Side-chain edits in a minibinder against a GCN5-related N-acetyltransferase

The target was a GCN5-related N-acetyltransferase from Micrococcaceae, possibly a single domain of the protein. Its site combined acidic and aromatic residues, spread over a helix, strands and loops.

Target sequence: MVVLTLIKLKPDPSGNVIYKPFSESDDFSADWWEDTIYGFEPSQHFYAFFDGQNEVVRVEIELQDALNAGYEQPGHPGPYAVIHFFEVSEDHRRRGLGTDAVQLIADRYGGTPLVAFSAGADEFWGSLGWERYEHTTEPGHSHPMFVSDPE

Starting binder, 69 residues: MDEEIERILKSPDFDDAIFKALQRYVRKQIREVFRNADVDKEALAALRALSKRIYDRYQAYQRELRRRQ

Predicted structure:
């Protein structure tokens, strides 16, 4: 059993308006994580997961009161914890780390439905028992949305 | 969008709040690019370049603030 260490990344407490939560890493996708510059927002949460000293999972979450109106809407009211990006390091895949990380996140946001947009990972999100929702006008073009059951 | 963003970037009233609003807007647009089944790499590159312009404008604003101190 792998024991993941979850670290919630924090902005500089000195009140710096610019925020760059993640360190440089060749183990994660450049398209999403590299040179990303954020304005600090309390509703944005960033997590790194470690297996020992190895950073193995990165997650970006935003708290939202409402979901993208272009999608079928779940019956569960907000607020929602929307996972904007979730990545298991390429070298560490096929070890169940994704499932473990999502469970730790779900525990942290207890009672709040989690939301993810699946980019080529429908089986992963579906295997968690999450309910699938489609974009109402562009279901083949826009990625499906998966919403956790807070039960 | 280009005309409105250019006006805002050139505004003498540019400040922390405007920087945050512009980066929030750009980040939201980037998230939309990744929500599509076919990621538009050209759109992504343009949005990252815009984020850099917003950052450069903010650094100029910060330099002006330091001159006043």

The binder met the site mainly through its second and third helices and the loop between them. All structures and binding outcomes here were computed, with no measured affinities behind them. Each step was made from, and compared with, the best design so far. Edited positions always belong to the binder.

1. R31→Y replaced a helix 2 arginine that packed against target W32 and H84 and formed salt bridges with E60 and E62. Swapping in tyrosine was predicted to give a stronger binder, and the edit was kept. The tyrosine hydrogen-bonded to target E60 and lay against E60 and H84, suggesting that a polar ring suited this spot better than a flexible charge.

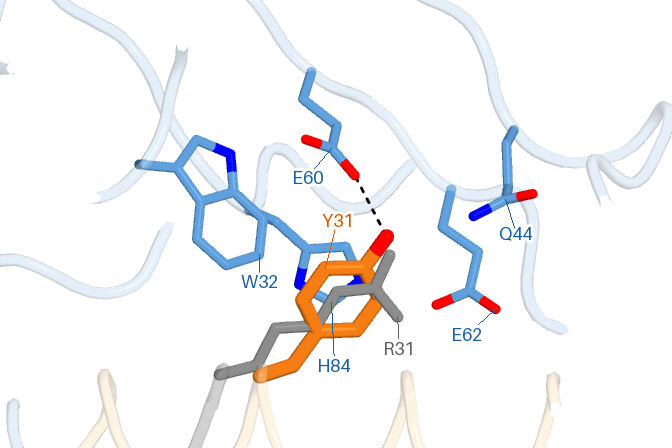
R31→Y near target W32, E60, E62 and H84, with the old side chain gray, the new one orange and target residues blue. In every panel, a dashed line is a polar contact in that particular model; the description keeps to bonds found in a majority of the models.

2. Y31→R and R35→E were combined. Y31 had engaged target E60 and H84, while R35, also in helix 2, hydrogen-bonded to H84, rested on F117 and bonded backbone to backbone with H143. The pair hurt computed binding severely and was dropped. No reliable pose emerged. Since the starting design had docked with R31, the added negative charge near an acidic surface was the likelier cause.

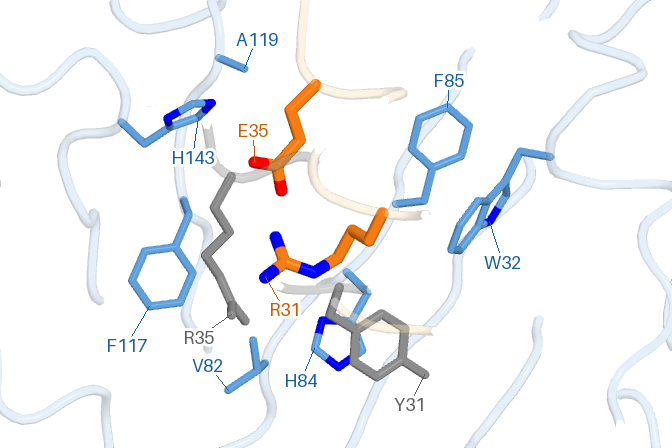
Y31→R and R35→E with target W32, H84, F117 and H143.

3. R48→F replaced a helix 3 arginine that bonded to the backbone of target D31 and formed a salt bridge with D35. Taken on its own, it appeared to disfavor modelled binding strongly, and was discarded. Phenylalanine packed against target D31 and W32, but this probably could not make up for the lost polar bonds.

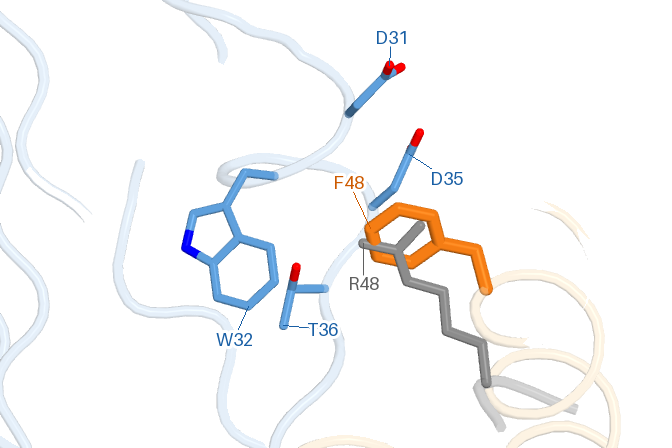
R48→F with target D31, W32 and D35.

4. Y31→R and R35→H altered the residues facing target E60, H84 and F117. Swapping them in was predicted to leave a much weaker binder, so neither was kept. R31 recovered its salt bridges, and H35 held target F117 and the H143 backbone but made no hydrogen bond to H84. Both edits may have contributed.

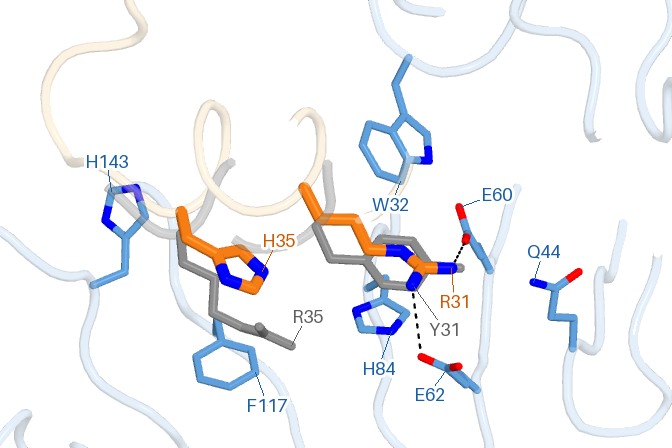
Y31→R and R35→H with target E60, E62, H84, F117 and H143.

5. R35→M changed only the arginine that contacted target H84, F117 and H143. The edit hurt predicted binding badly and was rejected. Methionine lay against target Y71 and F117, but the bonds to H84 and H143 vanished, as did binder Y31's hold on E60. A long nonpolar chain seemed insufficient here.

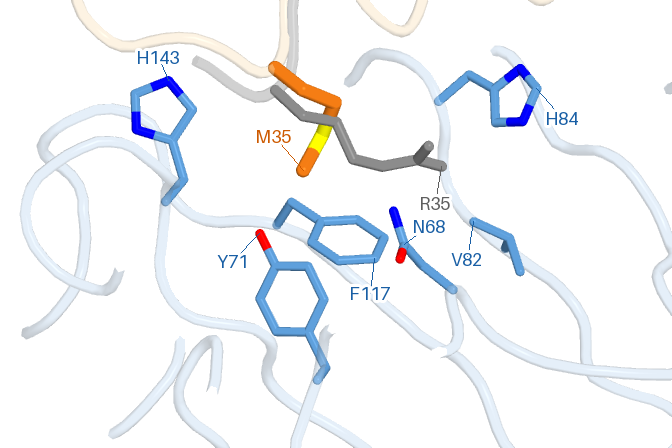
R35→M with target Y71, H84, F117 and H143.

6. F19→Q, R27→D and K41→Y came together. In helix 2, F19 had rested on target V17 and G39, and R27 had touched I37 and paired with D35 and E60. In helix 3, K41 had paired with target D31. Together, the edits appeared to disfavor modelled binding strongly, and were dropped. The binder found no dependable pose. Charge reversal at position 27 plausibly repelled the target's acids, although no edit was isolated.

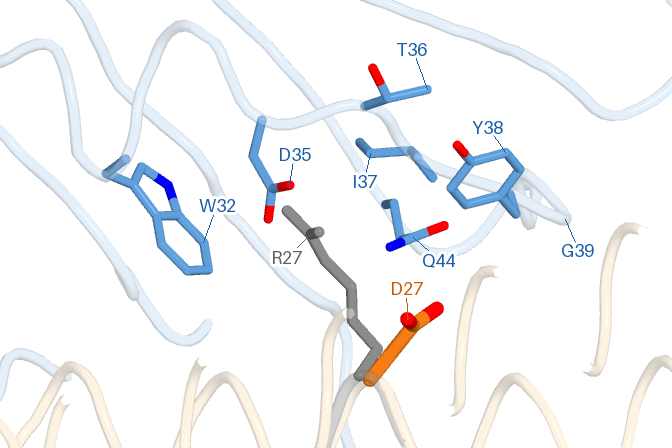
R27→D, with the variant laid onto the earlier design's pose, near target W32, D35, I37 and Y38.

7. D38→Y replaced a loop residue that only grazed target H141. Swapping it in was predicted to leave an about equally good binder, and it was not adopted. Tyrosine merely brushed target G140 and H141, so this position probably lay too far out to matter.

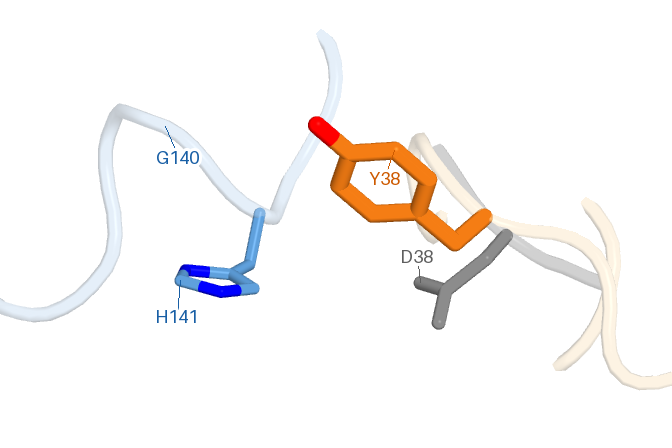
D38→Y with target G140 and H141.

8. A37→I and S51→Q were paired. A37, in the loop, had bonded backbone to backbone with target H141, and S51, in helix 3, had scarcely reached target Y38. The pair helped computed binding and was carried forward. Isoleucine kept the backbone bond and packed against target H141 and H143, while glutamine settled on Y38. Larger side chains likely filled space at the rim, but their shares could not be separated.

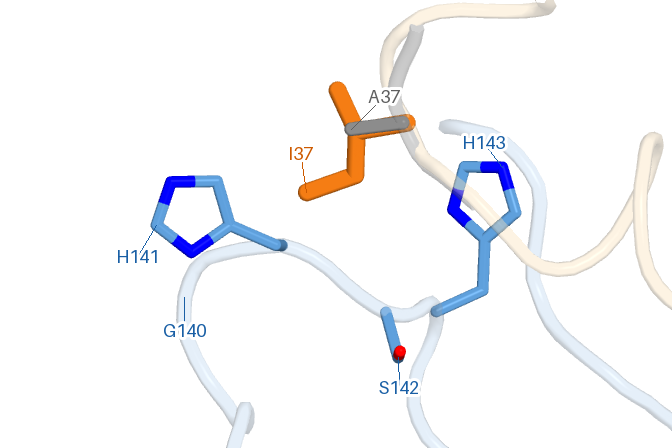
A37→I with target G140, H141, S142 and H143.

9. F19→Y added a hydroxyl to a ring resting on target V17. Taken alone, it appeared binding-neutral in the prediction and was not kept. Tyrosine additionally contacted target Y38 and hydrogen-bonded to its backbone, perhaps only replacing a bond to water.

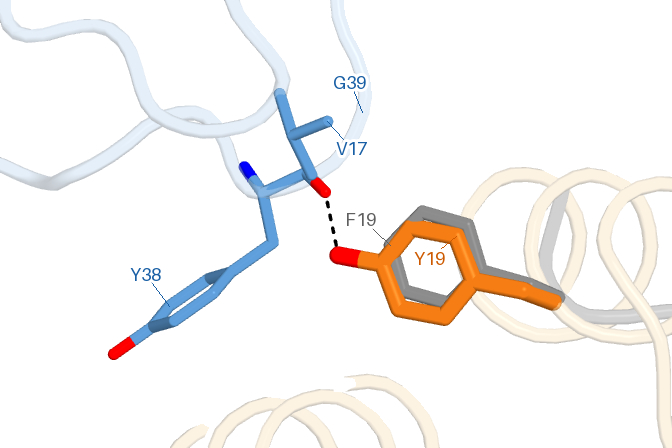
F19→Y with target V17, Y38 and G39.

10. F19→Y was joined by K20→R, where F19 lay on target V17 and the neighboring lysine hardly touched E41. Swapping in both gave a binder predicted to be about as good, and neither was retained. Y19 behaved as before, and R20 bonded to the target F40 backbone and paired with E41. The contacts did not explain the lack of gain.

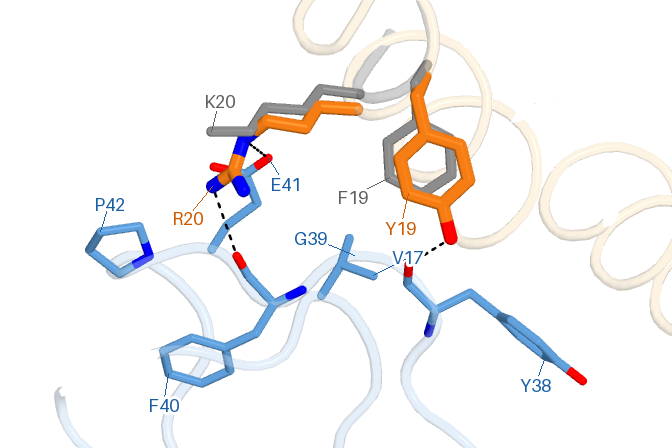
F19→Y and K20→R with target V17, Y38, F40 and E41.

11. R27→N and Y31→H were combined. R27 had packed against target W32 and I37 and paired with D35 and E60, while Y31 had contacted W32, E60 and H84. The pair hurt predicted binding and was set aside. N27 touched only target Y38, whereas H31 hydrogen-bonded to E60 and H84 and packed against H84 and F85. The lost salt bridges were the more plausible cause.

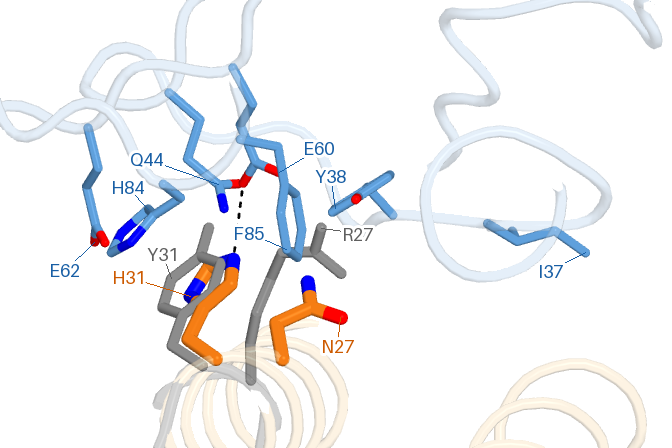
R27→N and Y31→H with target I37, Y38, E60, H84 and F85.

12. D15→N, F19→Y and Q59→E came together. Loop residue D15 and helix 3 residue Q59 had no lasting target contact, and F19 lay on target V17. The set appeared binding-neutral in the model and was not adopted. Y19 again reached target Y38, and the other two stayed clear of the target, consistent with step 9.

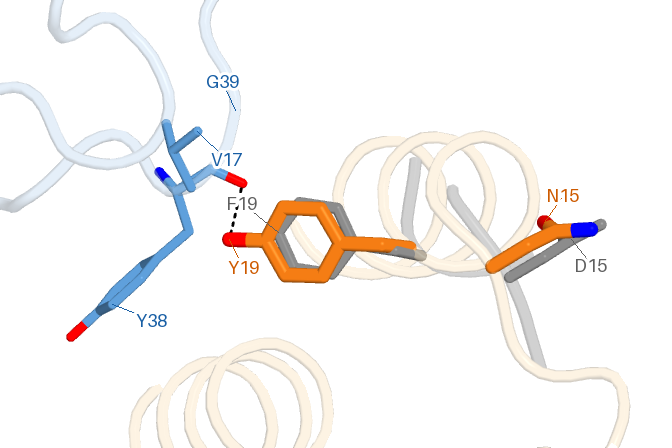
F19→Y and D15→N with target V17, Y38 and G39.

13. E3→K, K20→R and Y31→H were combined. E3, in helix 1, had no stable target contact, K20 grazed target E41, and Y31 engaged W32, E60 and H84. Swapping in all three was predicted to give a stronger binder, and they were kept. K3 stayed off the interface. R20 paired with target E41 and hydrogen-bonded to N16 and the G39 and F40 backbone. H31 bonded to E60 and H84 and packed against H84 and F85. These polar networks may explain the gain, though no single edit could be credited.

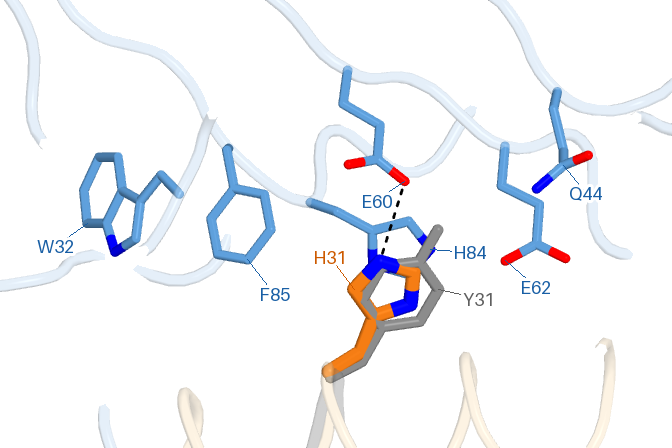
Y31→H with target W32, E60, H84 and F85.

14. H31→S removed the ring that engaged target E60, H84 and F85. The edit hurt computed binding severely and was rejected. No credible pose remained, presumably because serine was too short to fill the space or reach those partners.

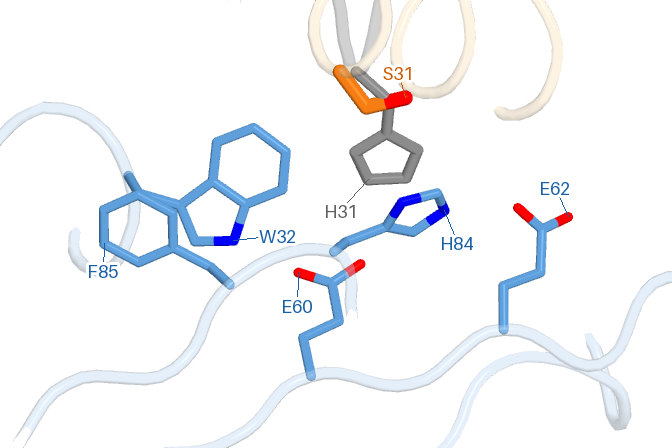
H31→S with target E60, H84 and F85.

15. Q23→F replaced a helix 2 glutamine lying against target Y38. On its own, it appeared to disfavor modelled binding strongly, and was discarded. Phenylalanine spread over target I37, Y38 and G39, but binder R20 lost its bonds to N16 and G39, and binder F19 left Y38. The bulky ring may have displaced its neighbors.

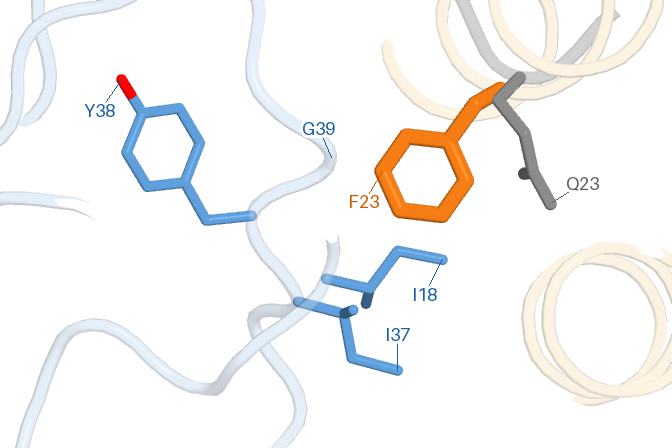
Q23→F with target I37, Y38 and G39.

16. R24→H and H31→N were paired. R24, in helix 2, had formed a salt bridge with target E41, and H31 had engaged E60, H84 and F85. Swapping in both was predicted to leave a much weaker binder, and they were dropped. H24 only skimmed target E41 and E62, N31 kept H84 alone, and binder R20 lost N16, G39 and its bridge to E41. Either shorter side chain could have loosened the helix's hold.

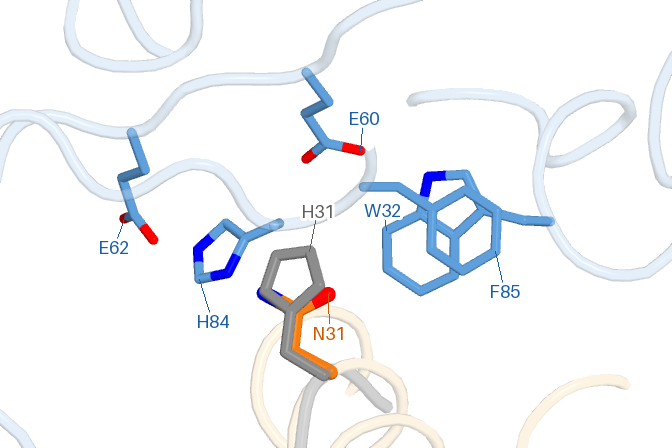
H31→N with target E60, H84 and F85.

17. F19→W and R35→Y replaced a ring on target V17 and Y38 and the arginine contacting H84, F117 and H143. The pair hurt predicted binding and was not kept. W19 retained the same partners. Y35 held target F117 and H143 and reached N68 but lacked the H84 bond, while binder R20 lost N16 and G39. Either loss could have been responsible.

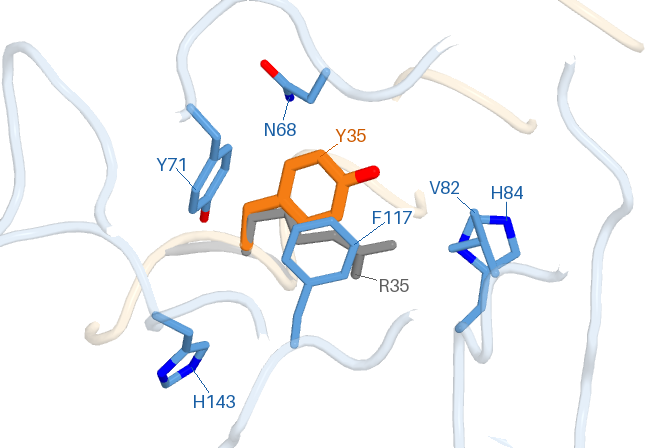
R35→Y with target N68, H84, F117 and H143.

The best design overall came from step 13 and carried E3→K, K20→R, R31→H, A37→I and S51→Q. It was predicted to bind far better than the start, with a confidently modelled interface.

Final sequence: MDKEIERILKSPDFDDAIFRALQRYVRKQIHEVFRNIDVDKEALAALRALQKRIYDRYQAYQRELRRRQ

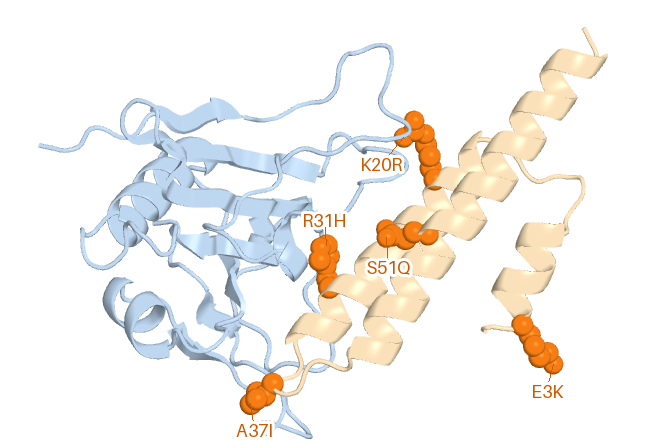
The final complex, with the target pale blue, the binder pale orange and side chains that differ from the start as orange spheres.

The predictions favored a polar ring, histidine or tyrosine, at binder position 31, facing target E60 and H84. Around it they favored arginines: R35 at target H84 and F117, R48 at D31 and D35, and, on evidence from combined edits only, R27 at D35 and E60 and R20 and R24 at E41. The best design also packed binder I37 against target H141 to H143, F34 against W32 and F85, and Q23 and Q51 against Y38. Binder F19, Y55 and Y58 covered target V17, with tyrosine serving about equally at 19.

The predictions argued against small side chains at binder position 31, phenylalanine at 23, and nonpolar replacements for R35 or R48. Designs with an acid at 27 or 35 also fared badly. Extra contacts alone did not reliably improve predicted binding, particularly when they cost existing polar bonds.